# Mutating a nanobody against a DUF3303 domain protein

The target is a DUF3303 domain-containing protein from Actinomycetes: MPLFMVIEHYVHGARVVYERFAAQGRMLPDGVSFIDSWIVDEPEPRTCYQLMRAPDREALDLWISRWSDVMDVECFPVIDSATAQSRRSPASAGDA

The starting binder is a nanobody (VHH): EVQLVESGGGLVQAGGSLRLSCVASGITLSPGETAWYRQPPGNERDWVATIGRFFTQYADSVKGRFTVSRDNAKNTLYLQMNSLEPEDTATYYCWDALNRIWGQGTLVTVSS

Co-folded model of the target and the binder:
Amino acid sequence: MPLFMVIEHYVHGARVVYERFAAQGRMLPDGVSFIDSWIVDEPEPRTCYQLMRAPDREALDLWISRWSDVMDVECFPVIDSATAQSRRSPASAGDA
Amino acid sequence: EVQLVESGGGLVQAGGSLRLSCVASGITLSPGETAWYRQPPGNERDWVATIGRFFTQYADSVKGRFTVSRDNAKNTLYLQMNSLEPEDTATYYCWDALNRIWGQGTLVTVSS
Repeated sequence: MPLFMVIEHYVHGARVVYERFAAQGRMLPDGVSFIDSWIVDEPEPRTCYQLMRAPDREALDLWISRWSDVMDVECFPVIDSATAQSRRSPASAGDA
Repeated sequence: EVQLVESGGGLVQAGGSLRLSCVASGITLSPGETAWYRQPPGNERDWVATIGRFFTQYADSVKGRFTVSRDNAKNTLYLQMNSLEPEDTATYYCWDALNRIWGQGTLVTVSS
């Protein structure tokens, strides 16, 4: 299942985001899962990088629509470093 | 009464260009995410492009050929489609994240 890096921009501040999270969780639709997230380390939290799994962009856009009133959400497909490396290195693909 | 209405579709020769429009009524297109999707005949709907407050993003299949833009004064989302190919044949839909609504679609047919 594809991975997406999600960049959340807290355009109305973090408080409204954290309050909704505390009350309703992430509101993940079926087939969309949360893996981990990282907040840029600054006095006021404004930007979160979040790794998610979803079958396609439309499924992720459904989740985005549940949050688009309190954040702008950018996302793009990603692969892990091991996968990227194995695509470039024929030696890593075999048992030799 | 809240709706998105696409227009600008039609028949075009391969290599040609079209500009699609999506006009919002009953709501204001926000600076948040709005997007274009397409559904080829007999196939699943595919994401095409998204425009947000600080970014634009494109599916790999259209990158470099299509440009999404937004005109706030006209409350309108656009898709400029250049170098059209037969595989671009689809019904094109706009989508607004904030209001969670889809347009009715506009058909683009690219002939070889």

The target site includes helical residues (R57, E58, D61, L62, I64, S65), strand residues (H9 and M71 through F76) and loop residues (V11, H12, S68, D69). Numbering runs sequentially along each chain, without an antibody scheme.

All structures and binding effects here are computed, and none is measured in a laboratory. Each mutant is compared with the baseline, the best design up to that point.

## 1. G52A+A97L

What happens when one residue each in CDR2 and CDR3 grows larger?

Prediction: Affinity falls sharply, and the mutant has no reliable binding pose. In the baseline, binder G52 makes no lasting contact, while the backbone of A97 hydrogen-bonds to target S68. These contacts do not explain the drop.

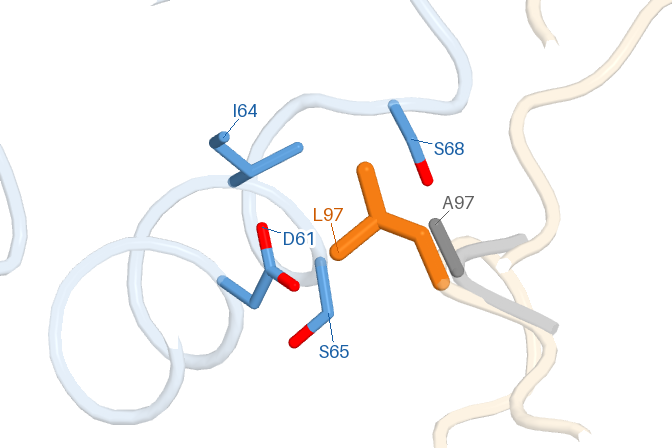
A97L overlaid on the baseline pose near target D61, I64, S65 and S68, with the old side chain gray, the new one orange and target residues blue. These views use one predicted model apiece and draw its polar contacts as dashes; the text counts only contacts that most of the models share.

## 2. G52A+F54I

How does G52A fare alongside isoleucine at CDR2 position 54?

Prediction: The modelled interface improves greatly. Binder A52 now rests against target D72. Where F54 only grazed D72, I54 packs against target H9 and D72 and hydrogen-bonds to D72 through its backbone.

Nearby, binder R53 gains hydrogen bonds to the backbone of target S68 and D69, and F55 reaches H9, although binder L98 and R100 each lose a hydrogen bond. The pair seems to seat CDR2 more closely, and both mutations enter the baseline.

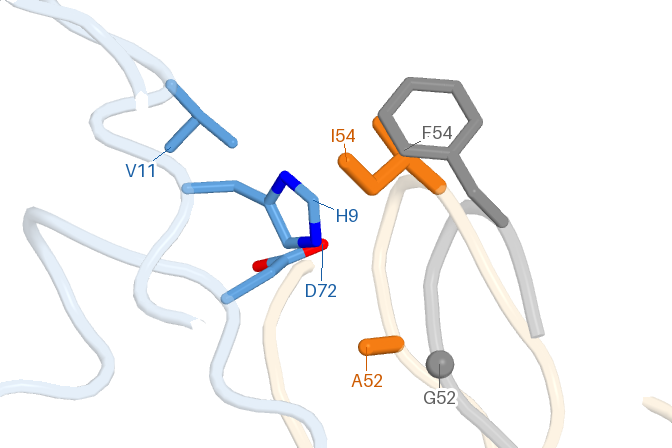
F54I and G52A beside target H9, V11 and D72.

## 3. G32Q+I54L

What about glutamine in CDR1, with isoleucine's isomer at position 54?

Prediction: The mutant comes out far behind, without a dependable pose. Binder G32 only brushes target S68 and D72, so glutamine may lack room. Leucine branches differently from I54 and may fit less well against target H9 and D72.

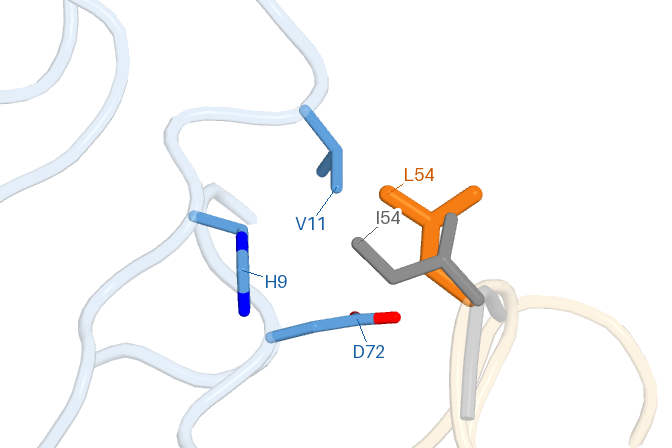
I54L overlaid on the baseline pose near target H9, V11 and D72.

## 4. R53H+F55W

What do new rings at two CDR2 positions do?

Prediction: The modelled interaction gets much weaker, and its geometry is uncertain. Binder R53 forms a salt bridge with target D72 and lies against V11; histidine is shorter and mostly uncharged. Binder F55 covers target H9, D72, V73 and E74, where tryptophan may be too bulky.

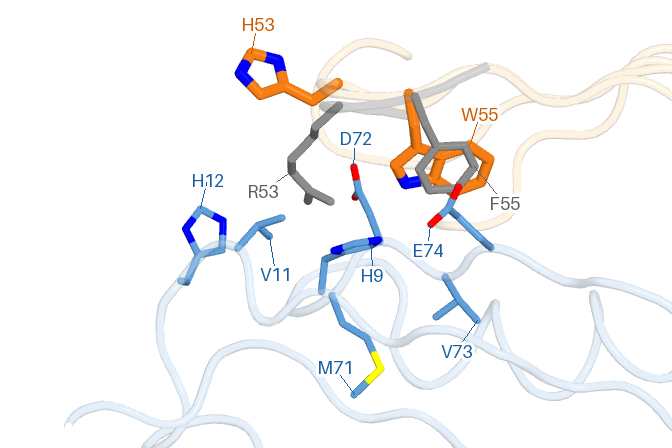
F55W and R53H overlaid on the baseline pose near target H9, V11 and D72 to E74.

## 5. F55G+L98I

What follows from glycine in CDR2 and isoleucine in CDR3?

Prediction: The pair is very harmful, leaving no credible pose. Glycine removes the binder ring that covers target H9 and D72 to E74. That looks more drastic than reshaping binder L98 against target D69, but the two effects are not separated.

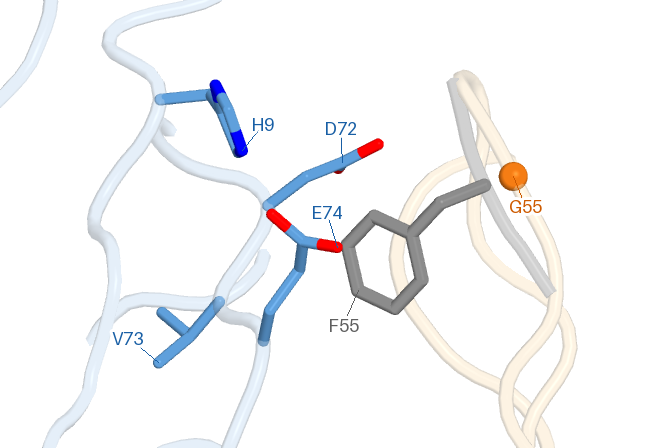
F55G overlaid on the baseline pose near target H9, D72, V73 and E74.

## 6. F55K

How does lysine alone behave at CDR2 position 55?

Prediction: Affinity drops steeply, with no trustworthy pose. A positive charge might seem suited to target D72 and E74, but binder F55 packs across them and their neighbors H9 and V73. This single mutation suggests that its flat, nonpolar surface matters more than charge pairing.

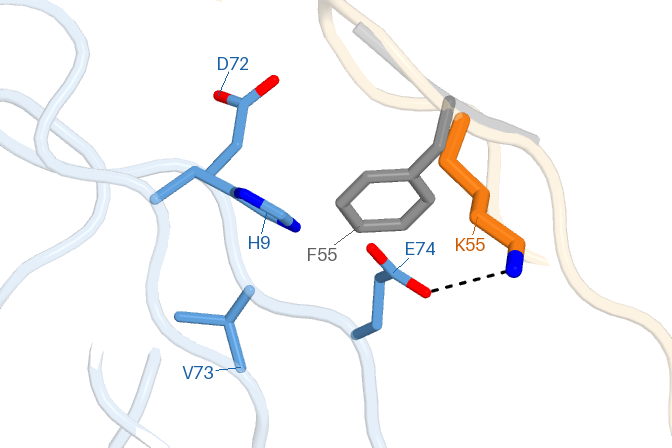
F55K beside target H9, D72, V73 and E74.

## 7. I54Y+A97T

What is the effect of hydroxyl-bearing residues in CDR2 and CDR3?

Prediction: The modelled interface deteriorates badly, and no clear pose emerges. Tyrosine returns a ring to binder position 54, where isoleucine fits against target H9 and D72 better than phenylalanine did. Threonine adds a polar branch where binder A97 meets target S65. Either could be responsible.

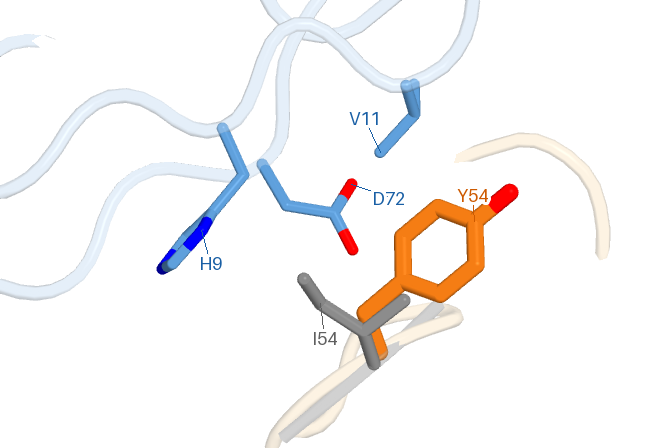
I54Y overlaid on the baseline pose near target H9, V11 and D72.

## 8. I54T+L98M

How do threonine in CDR2 and methionine in CDR3 compare?

Prediction: They come out well behind. Binder T54 keeps the backbone bond to target D72 and adds another hydrogen bond, but loses isoleucine's packing against H9 and D72. Binder M98 touches target S68 as well as D69, while R53 loses its bond to the D69 backbone. The new contacts apparently cannot replace the old ones.

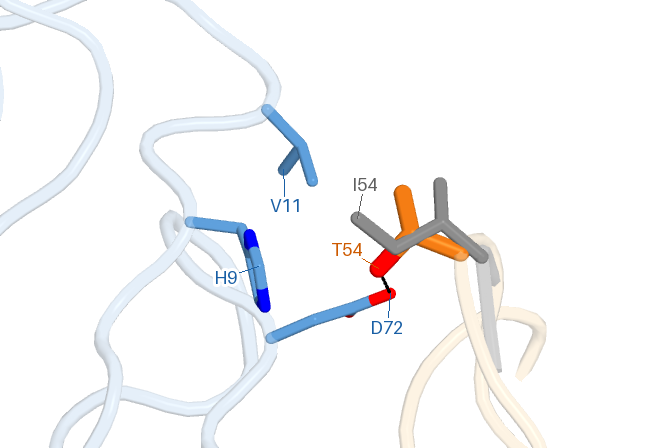
I54T beside target H9, V11 and D72.

## 9. T34M+A97L

What does A97L do when paired with methionine in CDR1?

Prediction: Affinity rises, and both mutations are kept. Binder A97 touches only target S65, whereas L97 spreads along the helix over D61, I64 and S65. Binder position 34 makes no lasting contact before or after, and its neighbor E33 shifts from target I64 to V73.

The wider packing is a plausible cause, though M34 may help indirectly. A97L was also in mutant 1, so its effect seems to depend on the surrounding sequence.

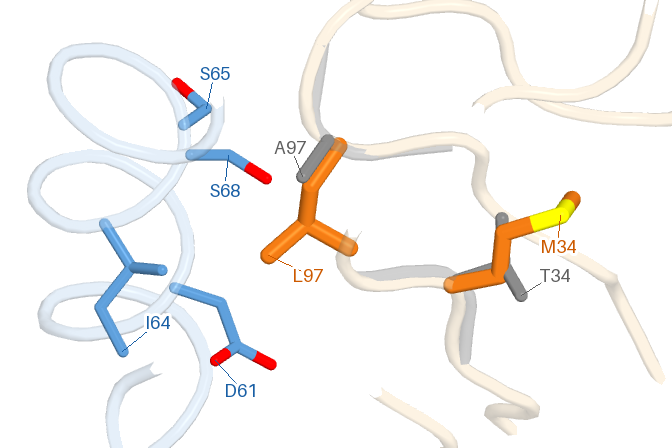
A97L and T34M, with target D61, I64, S65 and S68.

## 10. T50Y+F55N

What if CDR2 gains a ring at one position and gives one up at another?

Prediction: The modelled interaction weakens greatly, with no settled pose. Tyrosine may crowd the spot where binder T50 hydrogen-bonds to target R57. Small, polar asparagine is unlikely to match the packing of F55 across target H9 and D72 to E74.

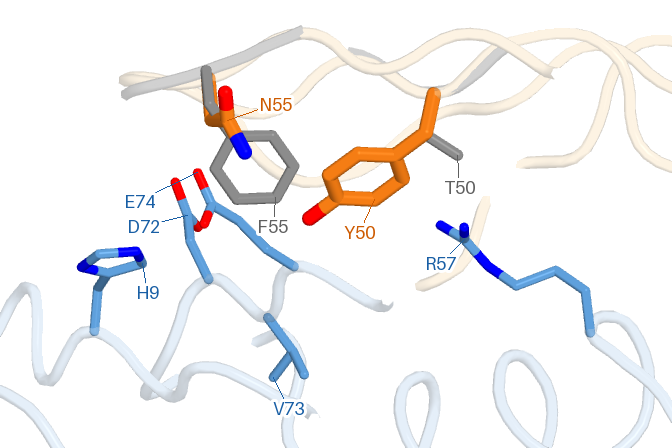
F55N and T50Y overlaid on the baseline pose near target H9, R57 and D72 to E74.

## 11. R53H+R100K

What comes of exchanging an arginine in both CDR2 and CDR3?

Prediction: The change is strongly harmful, and the pose is unresolved. Histidine probably forfeits the salt bridge from binder R53 to target D72. Binder R100 hydrogen-bonds to target S65 and sits near the like charge of R66, a repulsion that lysine would retain.

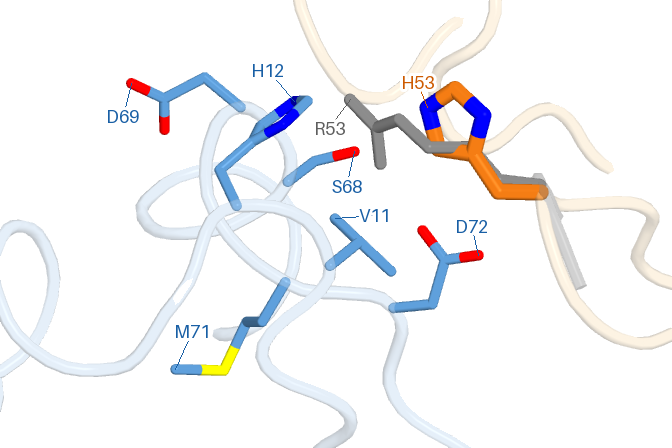
R53H overlaid on the baseline pose near target V11, S68, D69 and D72.

## 12. R53E+L98F

How does a charge reversal in CDR2 combine with a ring in CDR3?

Prediction: The mutant falls far behind and lacks a convincing pose. Glutamate at binder position 53 would face target D72 with the same charge, likely turning attraction into repulsion. Phenylalanine adds bulk where L98 meets target D69, with an unknown share in the result.

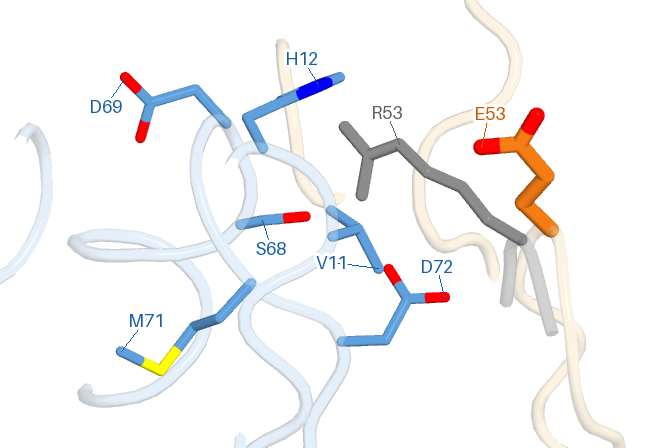
R53E overlaid on the baseline pose near target V11, S68, D69 and D72.

## 13. E33S

What does serine do in place of the CDR1 glutamate?

Prediction: The mutation is helpful and joins the baseline. Binder E33 packs against target V73 and hydrogen-bonds to its backbone, but carries a negative charge close to target D61. S33 retains only the backbone bond to target S68, and binder I54 loses a contact with V11. Relief from repulsion probably outweighs these losses.

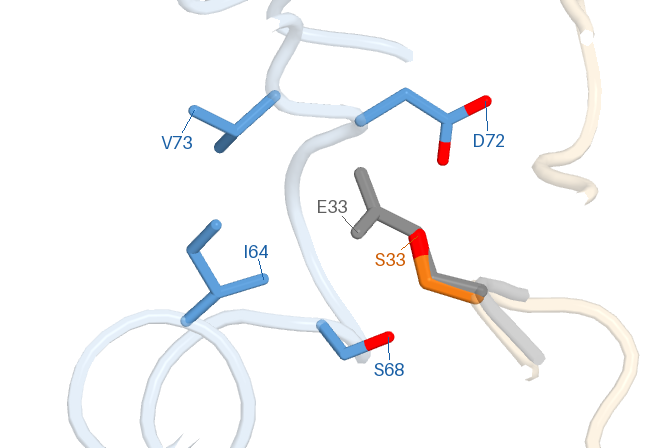
E33S beside target I64, S68, D72 and V73.

## 14. A52L+R53H

What about leucine and histidine side by side in CDR2?

Prediction: Affinity falls a long way. Binder L52 touches target D72 as alanine did. H53 hydrogen-bonds to D72, but lacks arginine's salt bridge, its packing against target V11 and its bonds to the S68 and D69 backbone. Binder S33, I54 and F55 also lose contacts, suggesting that CDR2 sits less snugly.

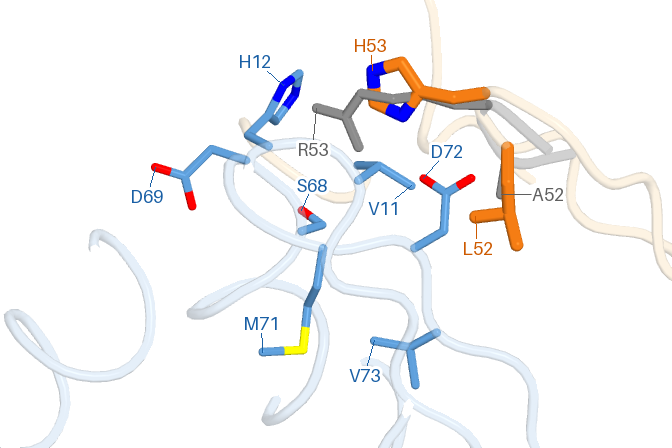
R53H and A52L beside target V11, S68, D69, D72 and V73.

## 15. F55N+W95R

How do polar replacements for aromatics in CDR2 and CDR3 fare?

Prediction: The modelled interface deteriorates markedly. Of the target residues under F55, binder N55 keeps only E74. Binder W95 packs against target D61 and L62, whereas R95 merely skims them and E58, despite the acids on offer. Binder Q57 gains a hydrogen bond to target R57, but S33 loses its bond to S68. Lost packing is the likely cost.

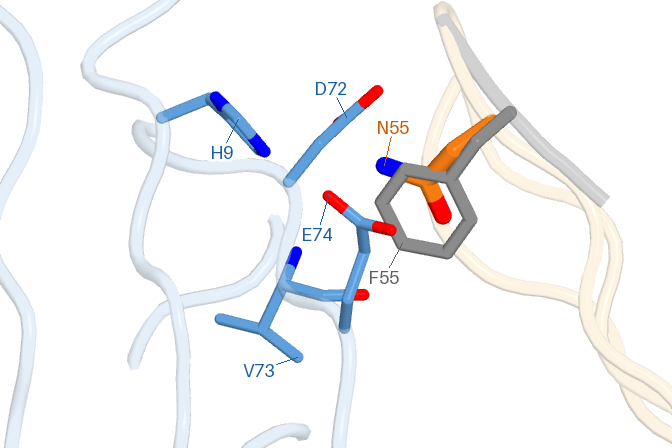
F55N beside target H9, D72, V73 and E74.

## 16. A52Y+L97N

What results from tyrosine in CDR2 and asparagine in CDR3?

Prediction: The modelled interaction becomes far weaker, with no reliable pose. Tyrosine may overfill the space where binder A52 meets target D72. Asparagine resembles L97 in size but is polar, probably a poorer match for the helix face at target D61, I64 and S65.

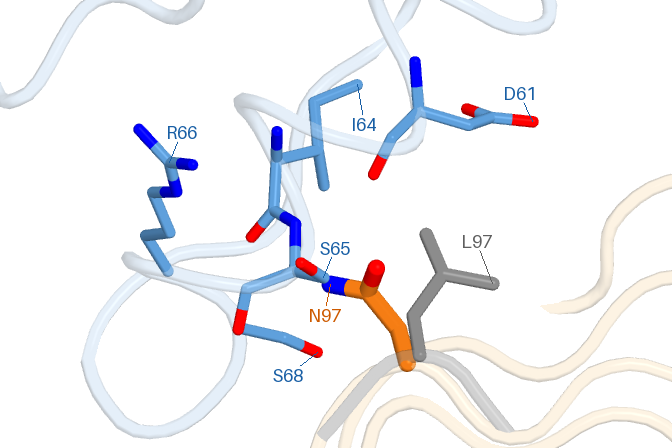
L97N overlaid on the baseline pose near target D61, I64, S65 and S68.

## 17. T50Q+L98K

What do long polar side chains in CDR2 and CDR3 bring?

Prediction: The pair is very harmful. Binder Q50 keeps threonine's hydrogen bond to target R57 and adds one to the V73 backbone. However, K98 only grazes target S65 and S68, where L98 packed against S68 and D69. Binder S33, Q57 and W95 each lose a contact too, and the extra bond apparently does not compensate.

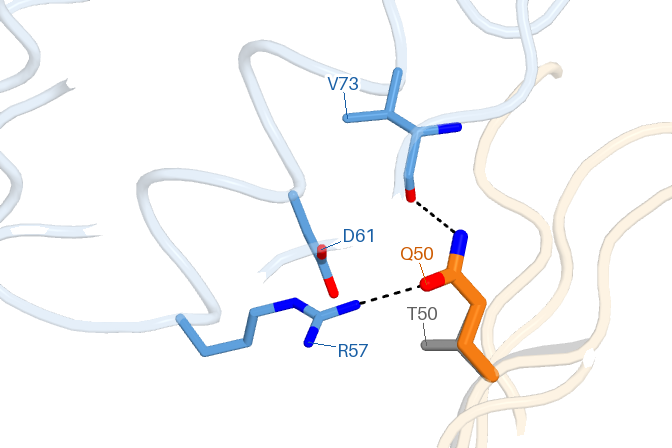
T50Q beside target R57, D61 and V73.

## What the target wants

The best design is mutant 13, carrying E33S+T34M+G52A+F54I+A97L. It has a confidently modelled interface and comes out far ahead of the start in the prediction.

Its sequence is: EVQLVESGGGLVQAGGSLRLSCVASGITLSPGSMAWYRQPPGNERDWVATIARIFTQYADSVKGRFTVSRDNAKNTLYLQMNSLEPEDTATYYCWDLLNRIWGQGTLVTVSS

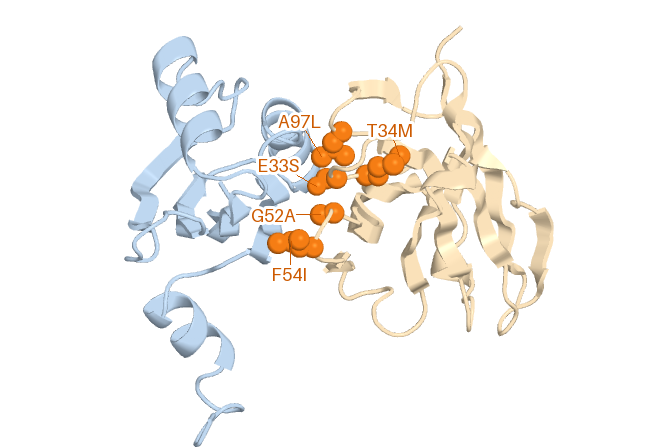
The final complex, with the target pale blue, the binder pale orange and side chains that differ from the start as orange spheres.

The predictions favor a closely fitted CDR2 around target D72. That means a small alanine at binder position 52, arginine at 53 for the salt bridge, isoleucine at 54 against target H9, and phenylalanine at 55 across the strand residues.

In CDR3 they favor nonpolar packing: binder W95 and L97 along the target helix from D61 to S65, and L98 against target S68 and D69. Binder position 33 does better with a small, neutral serine than with an acid.

Binder T50 and framework W47 meet target R57, while framework Y37, R45 and W102 gather around target E58, with R45 forming a salt bridge. These framework positions are never varied, so their importance is untested.

The predictions argue against negative charge near target D61 or D72, bulky residues at binder position 52, and trading packed side chains for polar ones, even beside a target acid. Only F55K and E33S are tested alone, so the other preferences are inferred from paired mutations.